# Mutating a minibinder against an Aeromonas head decoration protein

The target is the head decoration protein from Aeromonas: MKLATQARSRHDVLQYAIDDVWAVKTINFPAGLPIDLITGDAVDPATMTKVTGTSTSCVVVADPVKAGSKYVVVFDKLVGLISSQISGASAAGTTKALELLAQNQFIRLV

The starting minibinder is: SHLRRRLARIFERLGERIADPIRRGRKEEVRRVAARFLRANGLAAQRAVVLVAVLSAHEATGTAEARLRRIRRVLRALPRFFAAREDWQRRHQ

The two are predicted to dock like this:
């Protein structure tokens, strides 16, 4: 089964970056990612699983990546992210993700 | 917005204040001068974001003049970044 948008791009979620140098970063995950991720997935960076209603931290995936990969590229600092394009594990997870991102002084939701 | 215009004036002055340390590649002086300037202008809460933006752009360029141009561009963009939180909060109240 193929996803409807196999190559979801950063522009689907990134509205602007103040400086491209800091817009994204790579998180190393030597154990291997537990799940496939696409641009806009909100994940807990400690586990690389999608944010739930009880999560306490959140990053947003910038580049699609397959389970088993030892790294992932996420949005980092000084970016404006389109809130309607961000999703957690569930409706409650999405709400929590947006709450956590709104508290992050280096990110703006648009 | 009123906030955006006020910030634009302040960040223009910040750019003028740090131009010489930027040309000389004195990153720690840029940090100290910027932090003091932001505090003096009532922007202590915004300090971390402004310093990351300015110092990150400083490290990303090769020549002194390129660093200066990049940092000026960053400073012109920051008012929009700060105003966006106010806009988003209004839409979600």
């Amino acid at each position: 089964m193929k996803l409807a948008t196999q190559a979801r791009s950063r522009h689907d979620v990134l509205q602007y970056a103040i400086d491209d140098v800091w817009a994204v970063k790579t998180i190393n995950f030597p154990a291997g990612l537990p799940i496939d991720l696409i641009t806009g997935d909100a994940v807990d960076p400690a586990t690389m699983t999608k944010v739930t209603g009880t999560s306490t931290s959140c990053v947003v995936v910038a580049d699609p990546v397959k389970a088993g990969s030892k790294y992932v590229v996420v949005f980092d600092k000084l970016v404006g992210l389109i809130s309607s394009q961000i999703s957690g594990a569930s409706a409650a997870g999405t709400t929590k993700a947006l709450e956590l991102l709104a508290q992050n002084q280096f990110i703006r939701l648009v | 917005s009123h906030l955006r215009r006020r910030l634009a004036r302040i960040f223009e002055r910040l750019g003028e204040r740090i131009a010489d340390p930027i040309r000389r590649g004195r990153k720690e002086e840029v940090r100290r001068v910027a932090a003091r300037f932001l505090r003096a202008n009532g922007l202590a809460a915004q300090r971390a974001v402004v310093l990351v933006a300015v110092l990150s752009a400083h490290e990303a360029t090769g020549t002194a003049e390129a660093r200066l141009r990049r940092i000026r561009r960053v400073l012109r963009a920051l008012p929009r970044f700060f105003a966006a939180r106010e806009d988003w909060q209004r839409r979600h109240q």

All structures and changes in binding described here are computed predictions, and none has been checked by measurement.

1. What happens when the binder takes the mutation V52S in helix 3? The mutant scores below its parent, the best design so far, and is set aside. V52 rests against the target's F106, and serine keeps that contact, but a small polar side chain is probably a poorer partner for an aromatic ring. Elsewhere, the binder's R85 loses its hydrogen bond to the backbone of target N104.

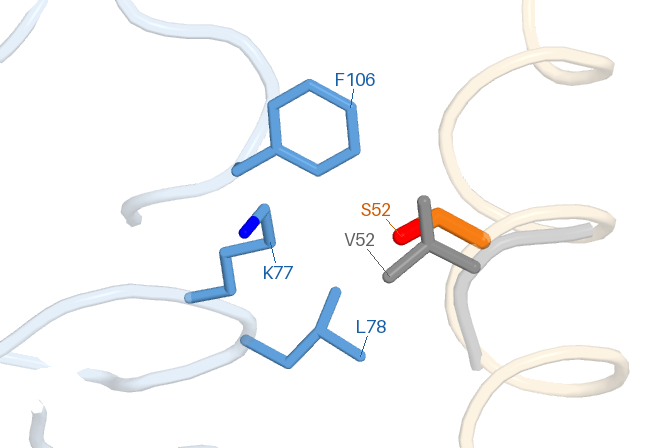
V52S beside target K77, L78 and F106, with the old side chain in gray, the new one in orange and target residues in blue. These views use one predicted model apiece and draw its polar contacts as dashes; the text follows the consensus of the predictions, so the two can differ.

2. How does W88V, in helix 4, fare? It underperforms in silico, so the parent stays. The tryptophan lies against target A102, L109 and V110, whereas valine makes no lasting contact with the target. Both are hydrophobic, which suggests that valine simply lacks the reach to cover this nonpolar patch.

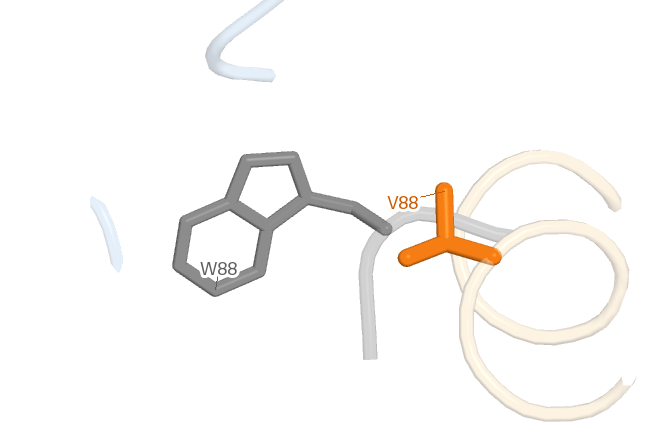
W88V, with the old binder laid onto the new pose and no target residue near enough to draw.

3. What does S56Y do in helix 3? It is predicted to diminish binding and is not kept. The serine both touches target W22 and forms a hydrogen bond with it. Tyrosine keeps the contact but loses the bond, perhaps because its hydroxyl sits much farther from the backbone. The bond from binder R85 to target N104 also disappears.

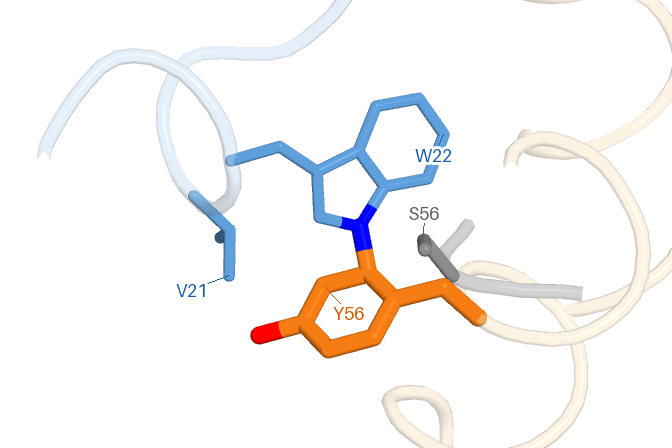
S56Y with target V21 and W22.

4. Where does V49H, also in helix 3, leave the design? This mutant scores far below the parent and is discarded. V49 nestles against target Q105 and F106, but with histidine there the binder cannot be placed reliably on the target. There are thus no trustworthy new contacts to compare, though a larger, more polar ring may fit badly in the space that valine fills.

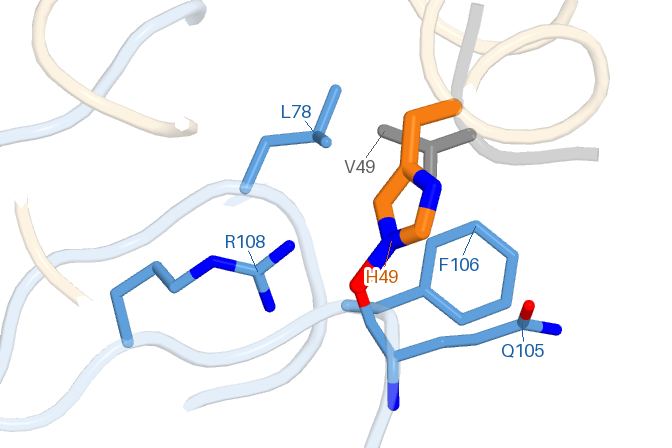
V49H with target L78, Q105, F106 and R108.

5. What comes of A60L, in a loop of the binder? It is predicted to be tolerated, with no clear gain, and alanine stays. A60 sits against target V21, which the leucine only grazes despite its size. Binder W88 also loses contact with target V110. The added hydrophobic bulk appears to find little to cover.

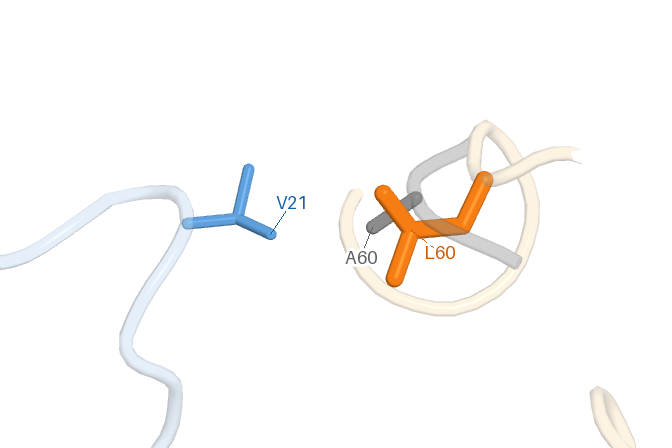
A60L with target V21.

6. How does the design respond to F82A in helix 4? The mutation is predicted to be damaging and is dropped. Phenylalanine and alanine alike only brush target R108, so direct contacts do not explain the result. Binder F81 gains a contact with target V79, while binder R85 loses its bond to target N104. One possibility is that F82 helps to hold its neighbors in position.

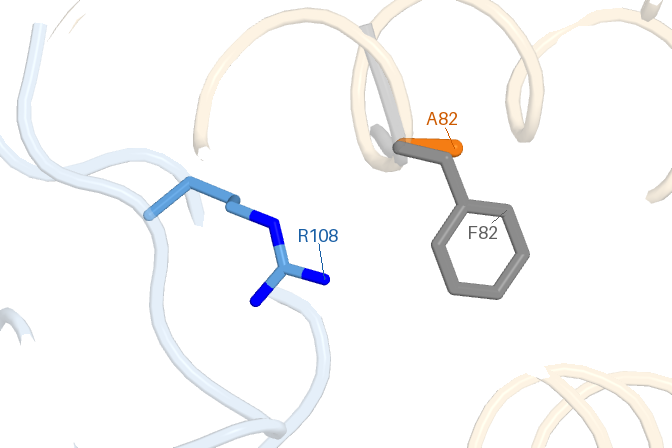
F82A with target R108.

7. What about F81W, one position earlier? The mutant scores below the parent, which keeps its phenylalanine. F81 lies among target Y16, I18, L78, F106, I107 and R108, and makes a backbone hydrogen bond with R108. Tryptophan preserves all of this, but the bond from binder R85 to target N104 is lost. The larger ring may shift the helix in a site that phenylalanine already fills well.

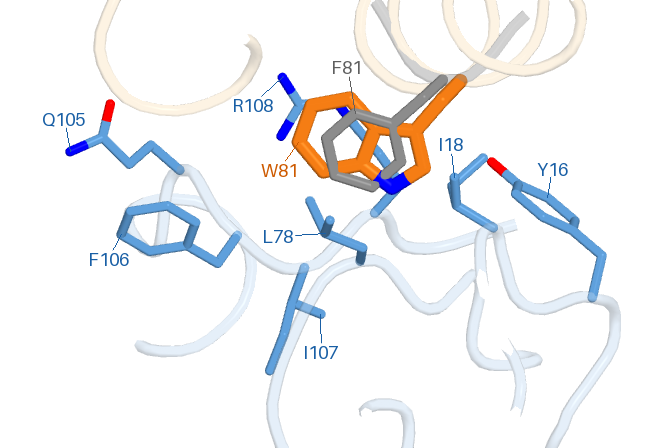
F81W among target Y16, I18, L78, Q105, F106, I107 and R108.

8. What is the effect of A45L in helix 3? It underperforms in silico and is left behind. Alanine is only marginally in contact with target Q105, and the same is true of leucine, so the larger side chain adds no real packing. Binder R85 again loses its bond to target N104, but the contacts at position 45 itself offer no explanation.

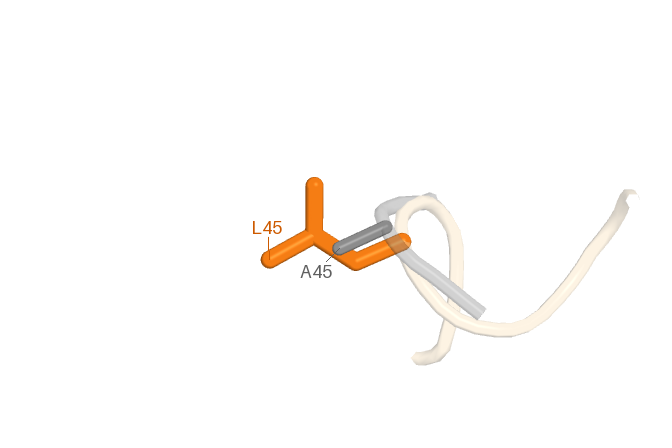
A45L, with no target residue close enough to draw.

9. How does A77S, in helix 4, compare with the parent? It scores about level, and the parent is retained. Alanine and serine both lie against target I18. Serine is only a little larger, and its hydroxyl seems neither to disturb that contact nor to add anything useful.

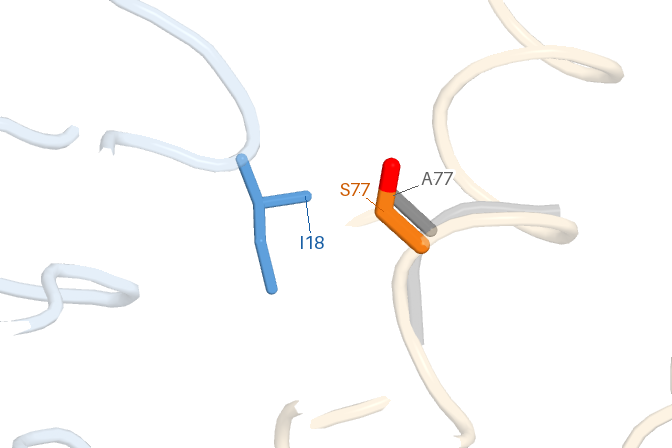
A77S with target I18.

10. What follows from W88Y in helix 4? It is predicted to boost binding, and this mutant becomes the parent. Tyrosine keeps the contacts with target L109 and V110 and exchanges target A102 for S83. Elsewhere, binder V52 gains a contact with target W22. Set beside W88V, this suggests that the position needs the reach of an aromatic ring, and that a slimmer ring with a polar tip suits it better than tryptophan.

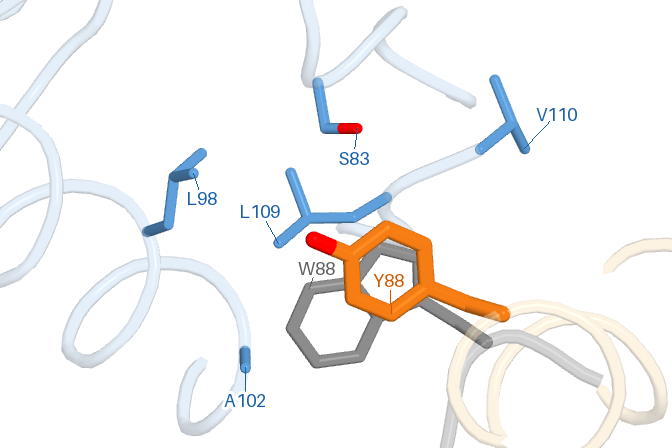
W88Y with target S83, L98, A102, L109 and V110.

11. What happens with A84D, a turn earlier in the same helix? The mutant outperforms the parent in silico, so D84 is carried forward along with Y88. Alanine touches target R108. Aspartate keeps that contact, reaches target V110 and forms a hydrogen bond with target Y16. Its negative charge may also suit the nearby arginine, although no salt bridge is modelled. These gains apparently outweigh the loss of a hydrogen bond from binder R80 to target Q15 and of the contact between binder Y88 and target V110.

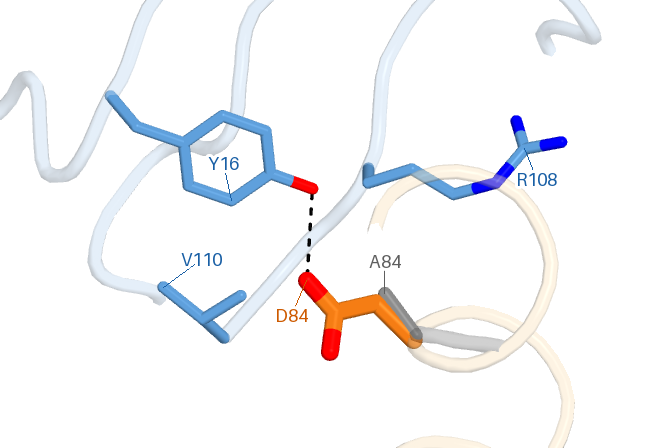
A84D with target Y16, R108 and V110.

12. How does A48E fare in helix 3? It is predicted to be neutral and is not adopted. Alanine scarcely reaches target Q105 and F106, while glutamate forms a hydrogen bond with the first and lies against the second. The cost of stripping water from a charged group and fixing a flexible side chain may cancel the value of these contacts.

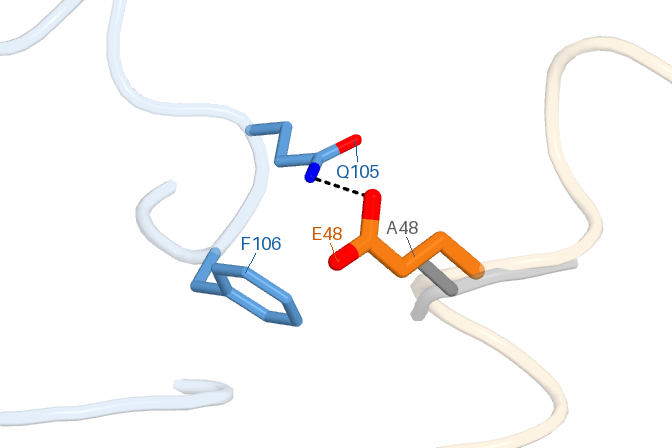
A48E with target Q105 and F106.

13. What does H58F do, farther along helix 3? It is predicted to be advantageous and joins Y88 and D84 in the parent. Neither histidine nor phenylalanine keeps any steady hold on the target. Nearby, however, binder S56 gains a hydrogen bond to target D19, and binder E59 settles against target V21 and W22. The benefit is presumably indirect, perhaps through a change in how this end of the helix sits.

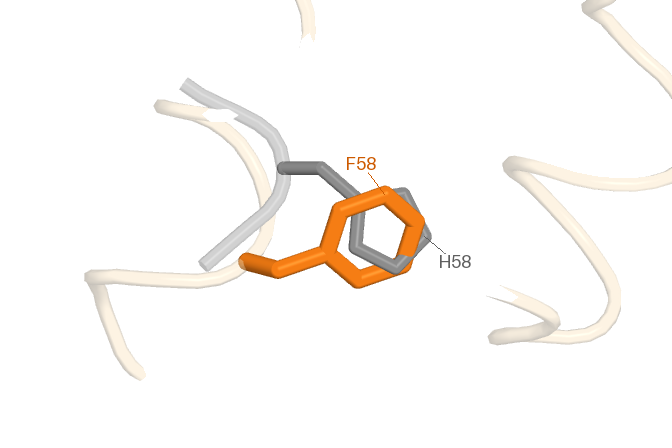
H58F, with no target residue close enough to draw.

14. Where does V49F, in helix 3, leave this parent? It is predicted to diminish binding greatly, and valine stays. V49 fits against target Q105 and F106, whereas the phenylalanine mutant yields no dependable model of the complex. Since a polar ring and a nonpolar ring both do so poorly here, size or shape is a likelier problem than polarity.

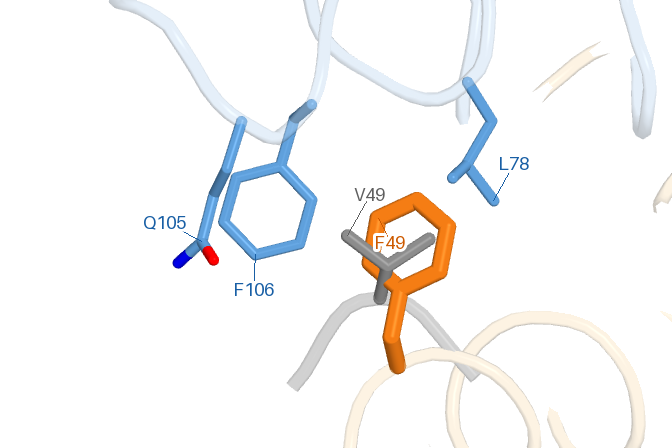
V49F with target L78, Q105 and F106.

15. What comes of A77L in helix 4? The mutant scores on a par with the parent and is not taken forward. Leucine touches target I18 just as alanine does, and finds no other partner. With serine also tolerated earlier, this position seems to have room for varied side chains without rewarding either of those tried.

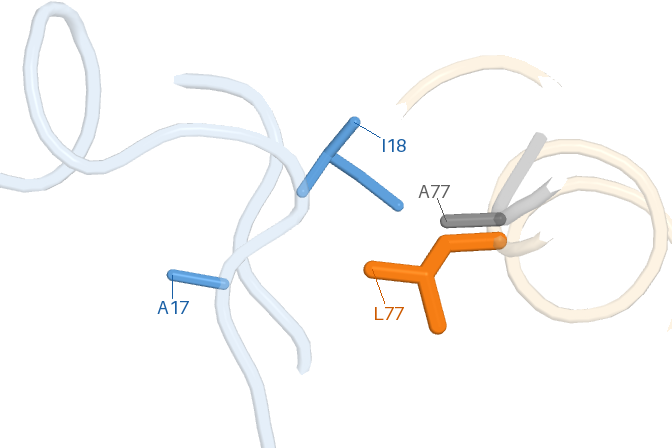
A77L with target A17 and I18.

16. How does A48E behave now that the parent carries F58? Once more it scores about the same, and alanine is retained. Glutamate again turns glancing contacts into a hydrogen bond with target Q105 and packing against target F106, while binder V52 loses touch with target L78. In both backgrounds, the added contacts bring no net predicted benefit.

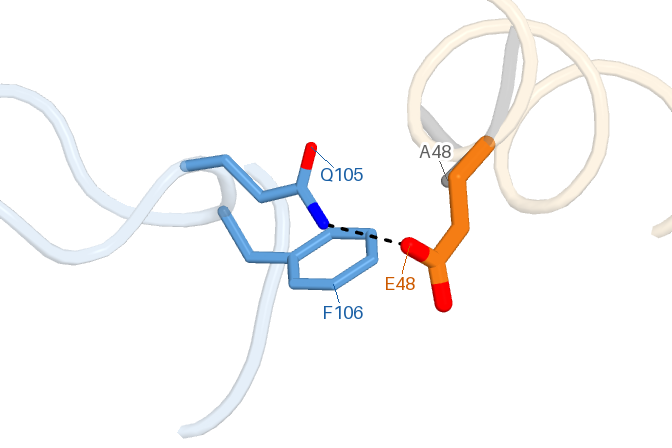
A48E beside target Q105 and F106.

The best design overall carries H58F, A84D and W88Y. It scores far above the starting design, and its interface is predicted with confidence. Its sequence is: SHLRRRLARIFERLGERIADPIRRGRKEEVRRVAARFLRANGLAAQRAVVLVAVLSAFEATGTAEARLRRIRRVLRALPRFFADREDYQRRHQ

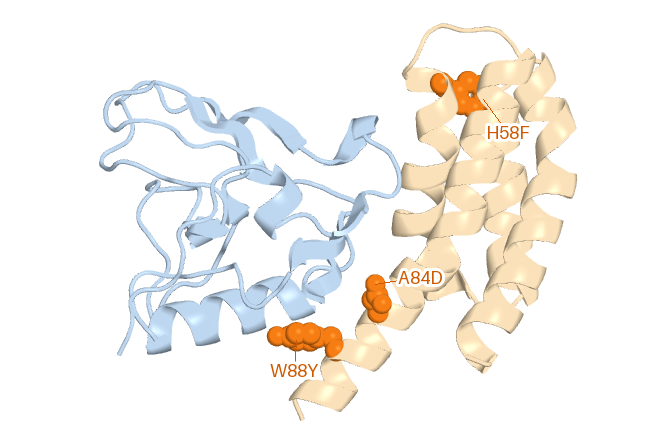
The whole final complex, with the target in pale blue, the binder in pale orange and the side chains changed by H58F, A84D and W88Y as orange spheres.

The predictions favor a binder that covers the target's hydrophobic residues with helices 3 and 4 and places polar bonds around them. In helix 4, binder F81 sits at the center, among target Y16, I18, L78 and F106 through R108, and phenylalanine is preferred there to tryptophan. Position 84 favors aspartate, which bonds to target Y16. Position 88 favors an aromatic ring that reaches target L109, with tyrosine the best of those tried. Binder R70 forms salt bridges with target D19 and D20, and binder V74, R80 and R85 add packing, though none of these was mutated.

In helix 3, the predictions favor compact, nonpolar valines at 49 and 52 against target F106, and a small hydrogen-bonding serine at 56 beside target D19 and W22. They also favor phenylalanine at binder positions 58 and 82, despite little or no direct contact with the target.

The models argue most strongly against rings at binder position 49, and also against serine at 52, tyrosine at 56, leucine at 45 and small side chains at 82 or 88. Several of those mutants lose the bond from binder R85 to target N104, but the final design lacks it too, so it does not appear essential. Enlarging binder positions 48, 60 or 77 brings no predicted gain with the residues tried, even where it adds contacts.